# An antibody Fv against a stress-response A/B barrel protein

The starting design was an antibody Fv set against a helix and the adjoining strand of a stress-response A/B barrel domain-containing protein from Leifsonia xyli subsp. xyli. Nothing was measured experimentally: the structures were computed, and every effect on binding was a computational prediction.

Target sequence: MTIRHVVMLKLATEDPSERAEQVARIKAGIESLPAVVPEILSFEVGINALFSGENHDVVLIGDFADAEALQRYVDAPAHREIAGYIRTVVRGRSAVDFEL

Starting design: VH: QVQLVQSGAEVRKPGASVKVSCKASGDSLRNYGYSWVRQAPGQGLEWMGSIFLYYGTIAYAQKFQGRVTITADESTSTAYMELSSLRSEDTAIYYCARGDLSDNHADSWGKGTLVTVSS VL: DIQMTQSPSTLSASIGDRVTITCRASEGIDNELAWYQQKPGKAPKLLIYKASTLQSGAPSRFSGSGSGTDFTLTISSLQPDDFATYYCQQYATRIKTFGGGTKLEIK

Computed backbone of the complex, before any changes:
Amino acid sequence: MTIRHVVMLKLATEDPSERAEQVARIKAGIESLPAVVPEILSFEVGINALFSGENHDVVLIGDFADAEALQRYVDAPAHREIAGYIRTVVRGRSAVDFEL
Amino acid sequence: QVQLVQSGAEVRKPGASVKVSCKASGDSLRNYGYSWVRQAPGQGLEWMGSIFLYYGTIAYAQKFQGRVTITADESTSTAYMELSSLRSEDTAIYYCARGDLSDNHADSWGKGTLVTVSS
Amino acid sequence: DIQMTQSPSTLSASIGDRVTITCRASEGIDNELAWYQQKPGKAPKLLIYKASTLQSGAPSRFSGSGSGTDFTLTISSLQPDDFATYYCQQYATRIKTFGGGTKLEIK
Repeated sequence: MTIRHVVMLKLATEDPSERAEQVARIKAGIESLPAVVPEILSFEVGINALFSGENHDVVLIGDFADAEALQRYVDAPAHREIAGYIRTVVRGRSAVDFEL
Repeated sequence: QVQLVQSGAEVRKPGASVKVSCKASGDSLRNYGYSWVRQAPGQGLEWMGSIFLYYGTIAYAQKFQGRVTITADESTSTAYMELSSLRSEDTAIYYCARGDLSDNHADSWGKGTLVTVSS
Repeated sequence: DIQMTQSPSTLSASIGDRVTITCRASEGIDNELAWYQQKPGKAPKLLIYKASTLQSGAPSRFSGSGSGTDFTLTISSLQPDDFATYYCQQYATRIKTFGGGTKLEIK
């Protein structure tokens, strides 16, 4: 049962230039993961284009073979490093994990 | 195992500033995150701010924004916290704490620095 | 900021008891919660991170559970060394916050 992992991030910064830099860093870091984390079946990063200030700033969408594969991804060293950075720049995070 | 060695107790008058140091022996500051946490007498723990040199990020609790400055000197492996415009309510033990970059929690703590603010 | 509500504020228990302390976040924090133990006159000590991962060197009678907003610290059989104050902390966002603490006292 494939799990679709969806995460939306709201950045803490109110400066548009700083937000753009942080979003780009998050996107680049996340997009580097499929090369070193085989559990990732597919991965997509979306940057919010509309209603800034109301909407979250970034969405991450990934597919995993099952819940155990998702857990291995969560625990992977490469993911943990990027997640560590993300925690220092966000004010909120929302997630939905569902079966396809 | 890292040791976090904090500067000694301080006494200040209201309106002054204090700067507390935290020396991390044996490791580069860049490899970890550093947090400052205070505890007033008989009270709970209060997070003041954190610095992550590797990520290039600093954050302060809203309560202290504008009064607290967290810095680091990599050449001496020392983190600093400066609190300005001191009030009697700032009397507390000030801890530095260190954590893994990946988890952002604190796995090592200094012994604390007592700062007393009295007229 | 994410508020952390910890309960009870004080708990009396006897050696050998099973003890449960709870922590509730005002917003979802996934599993990004730590538990600290603090004895009088000492710095806090990390017991658990990622809600349920026991820190190296911490006694196995400590366990953590929960995700999202509701979290529990459990001591399976209380020992004399466990009388202390316990704090939860969320580290999910840029601003970290502690719970108010739970003082565990001998009955």

Numbering runs sequentially along each chain, and residues labelled heavy or light belong to the antibody. In CDR-H2, heavy F52, Y54, Y55 and T57 covered the target helix from E81 to T88, while CDR-H3 met R80 and R87. Light E32 and D30 formed salt bridges with target R87 and R93, and light T93 and R94 lay where the helix gave way to the strand. Each design was compared with the best so far, called the reference.

## CDR-H2 and the light-chain loops

Heavy F52N ranked far worse than the starting design. The phenylalanine had packed against target T88, and with asparagine the model could not place the antibody reliably. A small polar amide was probably a poor substitute for a ring covering the threonine's methyl group.

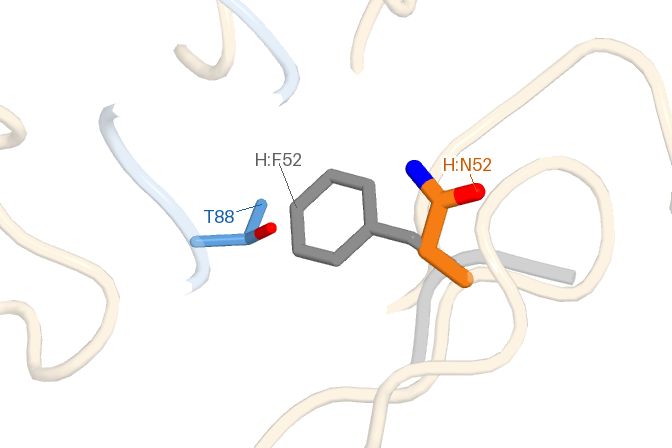
Heavy F52N beside target T88, overlaid on the earlier pose, with the old side chain gray, the new one orange and the target blue. Only one of the repeated predictions is pictured each time, with dashes for its possible hydrogen bonds; only those that persist from model to model count as bonds in the text.

With heavy Y55W, predicted affinity decreased sharply. The tyrosine had lain over target G84, Y85 and T88, hydrogen bonding to the backbone of E81 and Y85 and, through its own backbone, to R25. Tryptophan gave no dependable pose. Although aromatic, it is bulkier and lacks the hydroxyl, and either difference could have spoiled the fit.

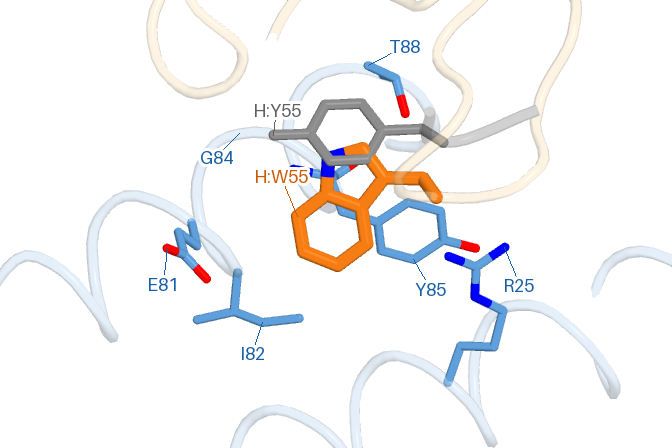
Heavy Y55W with target R25, E81, I82, G84, Y85 and T88.

Light E32Q and light T93L together came out far behind in the prediction. Light E32 had packed against target R87 and paired with its charge, while light T93 had touched R91. The new complex was too uncertain to read. Losing the salt bridge was a plausible cause, but the two replacements could not be separated.

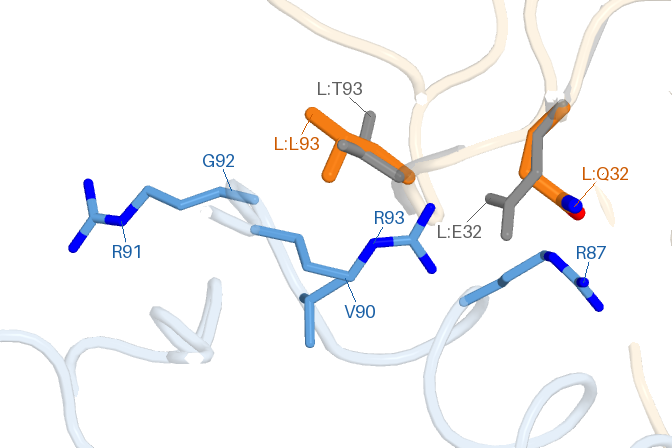
Light E32Q and T93L, overlaid on the earlier pose, with target R87 and V90 through R93.

Heavy T57P was predicted to be very harmful. Threonine had both packed against target T88 and hydrogen bonded to it, whereas the proline design found no convincing placement. Proline has no hydroxyl and constrains the backbone, so it may also have distorted CDR-H2.

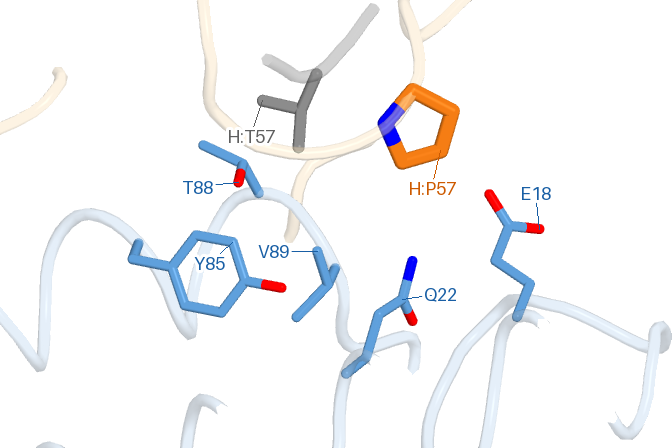
Heavy T57P, overlaid on the earlier pose, with target E18, Q22, Y85, T88 and V89.

## Around target V90 and the helix face

Light T93I ranked far better and became the reference. Threonine had packed only against target R91, but isoleucine reached V90 as well, and heavy T57 gained a contact with target Y85. Isoleucine keeps threonine's branching at the β-carbon while exchanging the hydroxyl for hydrocarbon, which probably suited the valine and the aliphatic stem of the arginine.

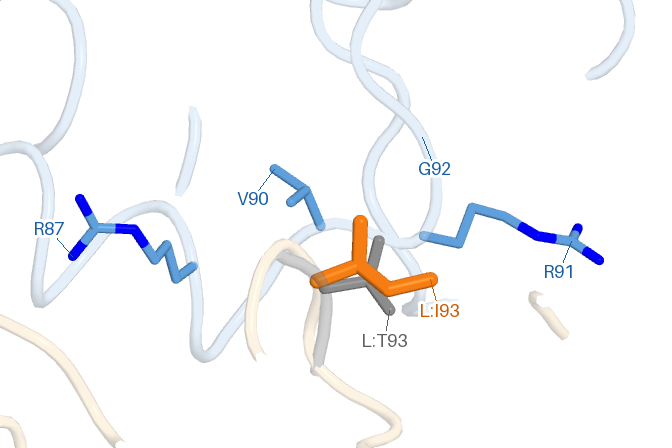
Light T93I with target R87, V90, R91 and G92.

Predicted affinity was much lower with heavy Y55L. The tyrosine had covered target G84, Y85 and T88 and bonded to the E81 backbone, and leucine left the pose unresolved. Hydrophobicity alone seemed insufficient here. Glycine leaves a flat patch on a helix, which a ring can cover more closely than a branched chain.

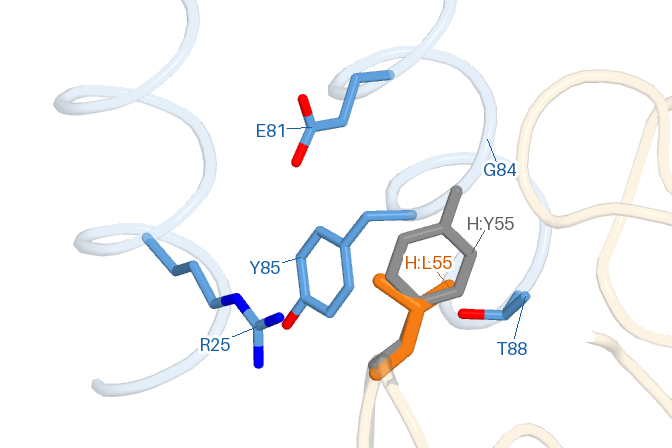
Heavy Y55L, overlaid on the earlier pose, with target R25, E81, G84, Y85 and T88.

Heavy Y54K combined with light I93T ranked about level with the reference, and the pair was not kept. Lysine formed a salt bridge with target E81 where tyrosine had packed and hydrogen bonded, while the restored threonine gave up V90. This design differed from the start only by heavy Y54K, yet it matched a much improved reference. The new charge pair therefore probably made up for the lost packing.

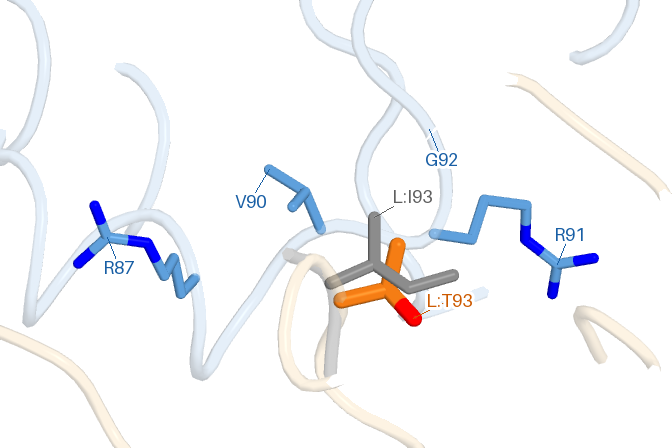
Light I93T with target R87, V90, R91 and G92.

## Beside target R87 and R80

Light Y91F came out far behind the reference. The tyrosine had only grazed target R87, yet removing its hydroxyl left the model without a reliable complex. The target contacts did not explain so large an effect.

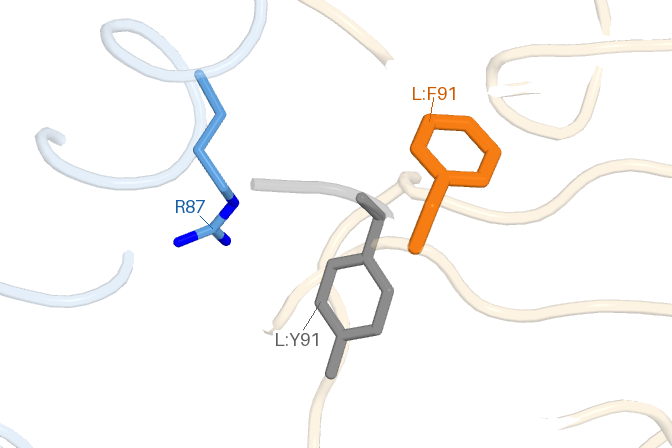
Light Y91F beside target R87.

Heavy S102E was predicted to be harmless but brought no gain, so serine stayed. Glutamate preserved the packing against target R80 and the backbone hydrogen bond to R87, and it added a salt bridge with R80. However, heavy D100 lost its own bridge to that arginine. One acidic partner had apparently just displaced another.

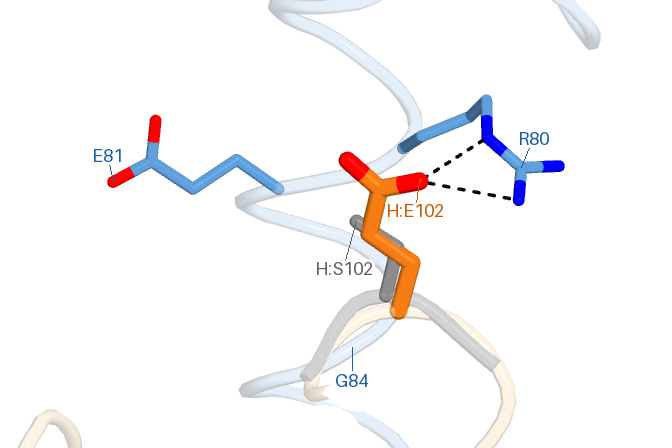
Heavy S102E with target R80, E81 and G84.

## CDR-H2 with CDR-L2 and CDR-L3

Pairing heavy Y55Q with light K50W made predicted affinity decrease steeply. Glutamine removed the ring that lay over the target helix, while tryptophan added bulk where light K50 had no persistent target contact in the reference. No trustworthy pose emerged. Earlier results at heavy 55 made glutamine a likely culprit, although tryptophan may have contributed.

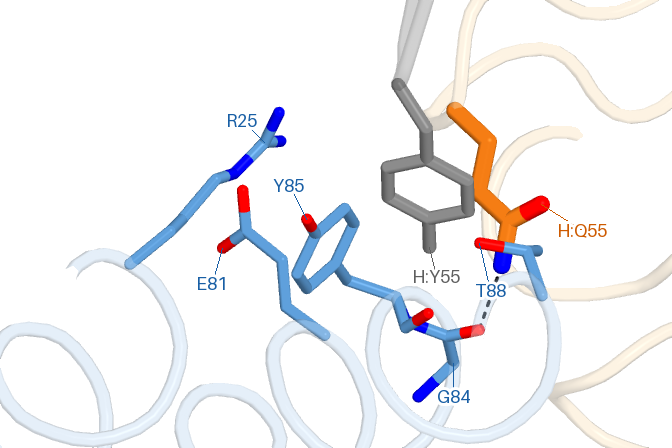
Heavy Y55Q with target R25, E81, G84, Y85 and T88.

Heavy Y55D with light R94Y ranked far worse. Light R94 had packed against target A12 and T88, with backbone-to-backbone hydrogen bonds to R87 and V90, but the new design's placement was uncertain. Aspartate removed the heavy-chain ring and would have put a negative charge near target E81. That alone might have been enough, so light R94Y could not be judged separately.

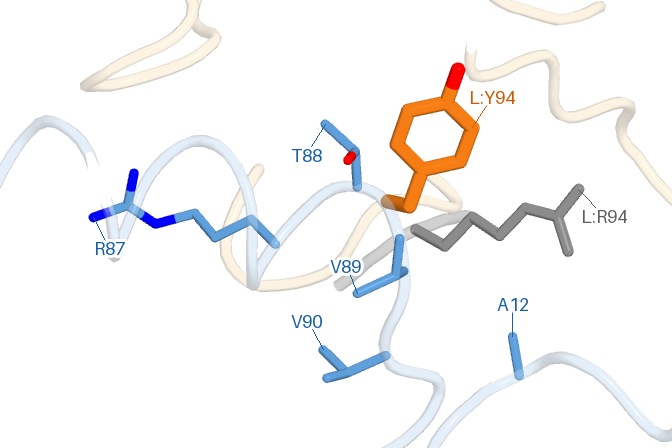
Light R94Y, overlaid on the earlier pose, with target A12 and R87 through V90.

With heavy Y54K and light R94Q, predicted affinity increased, and both joined light I93 in a new reference. Lysine again exchanged the tyrosine's contacts for a salt bridge with target E81. Glutamine retained the arginine's packing and backbone bonds and added a hydrogen bond to the backbone of target T88. It also removed a positive charge from an arginine-rich neighborhood. Both replacements made chemical sense, but their shares of this gain were unknown.

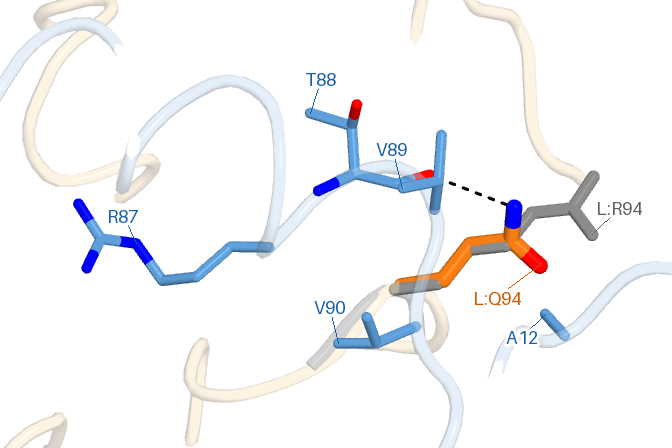
Light R94Q with target A12 and R87 through V90.

## CDR-L3 and the heavy-chain loops

Light I93V left predicted affinity essentially unchanged, and isoleucine was retained. Valine packed against target V90 and R91 just as isoleucine had. A nonpolar, β-branched side chain seemed to matter more than the extra carbon.

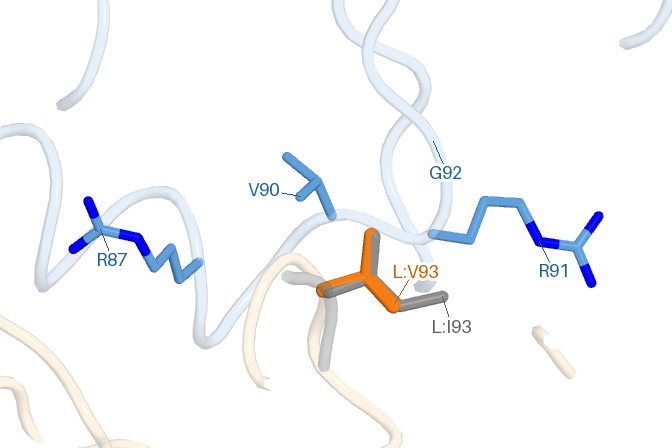
Light I93V with target R87, V90, R91 and G92.

Heavy Y55N came out behind in the prediction. Asparagine kept the backbone bond to target R25 and the packing against Y85, but lost the tyrosine's contacts with E81, G84 and T88. Heavy K54 also lost its salt bridge, and heavy T57 its contact with Y85. The tyrosine thus appeared to help position its neighbors in the loop.

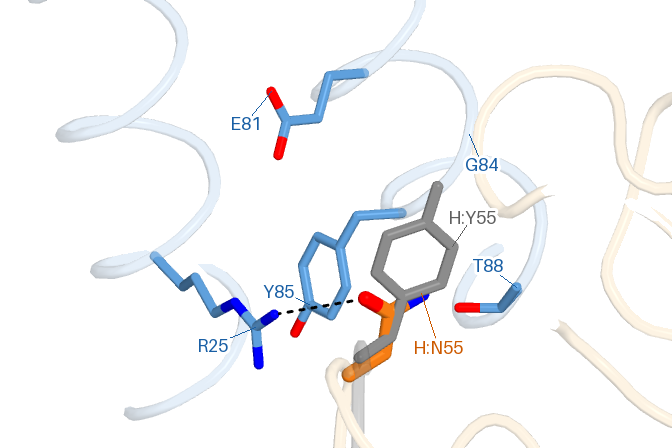
Heavy Y55N with target R25, E81, G84, Y85 and T88.

Heavy G99S ranked much the same as the reference and was not adopted. Neither glycine nor serine made lasting contact with the target. Heavy N104 gained packing against target R87, but without an evident benefit.

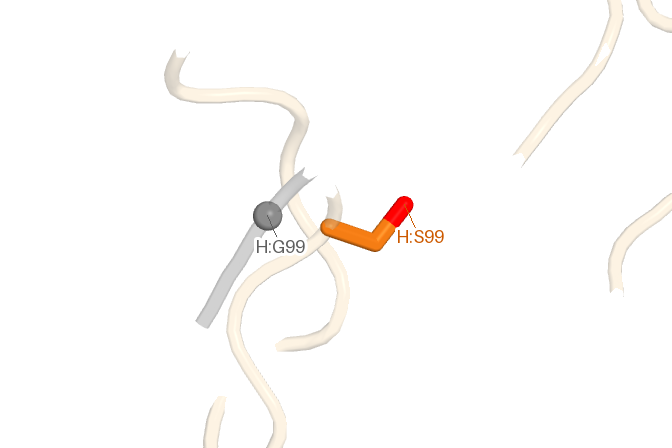
Heavy G99S, with no target residue near enough to be drawn.

## What this target wants from a binder

The best design carried heavy Y54K, light T93I and light R94Q. It ranked far better than the start, and its interface was modelled with confidence.

Final design: VH: QVQLVQSGAEVRKPGASVKVSCKASGDSLRNYGYSWVRQAPGQGLEWMGSIFLKYGTIAYAQKFQGRVTITADESTSTAYMELSSLRSEDTAIYYCARGDLSDNHADSWGKGTLVTVSS VL: DIQMTQSPSTLSASIGDRVTITCRASEGIDNELAWYQQKPGKAPKLLIYKASTLQSGAPSRFSGSGSGTDFTLTISSLQPDDFATYYCQQYAIQIKTFGGGTKLEIK

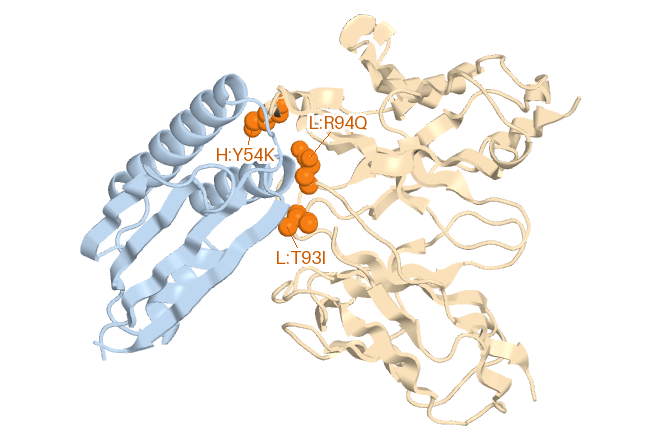
The whole final complex, with the target pale blue, the antibody pale orange and the side chains that differ from the start as orange spheres.

The predictions favored close coverage of the target helix around G84, Y85 and T88. That meant tyrosine at heavy 55, where every design with another residue fell behind, flanked by phenylalanine at heavy 52 and threonine at heavy 57. Near target V90 and R91, they favored isoleucine or valine at light 93. The best design also had glutamine at light 94, bonding to the target backbone at the end of the helix.

Complementary charges surrounded this core, with heavy K54 facing target E81, light E32 facing R87 and light D30 facing R93, although the light-chain acids were never tested individually. An extra acid near R80 offered no predicted gain. The predictions argued against replacing heavy Y55, putting asparagine at heavy 52 or proline at heavy 57, and removing the hydroxyl of light Y91, however marginal its target contact looked.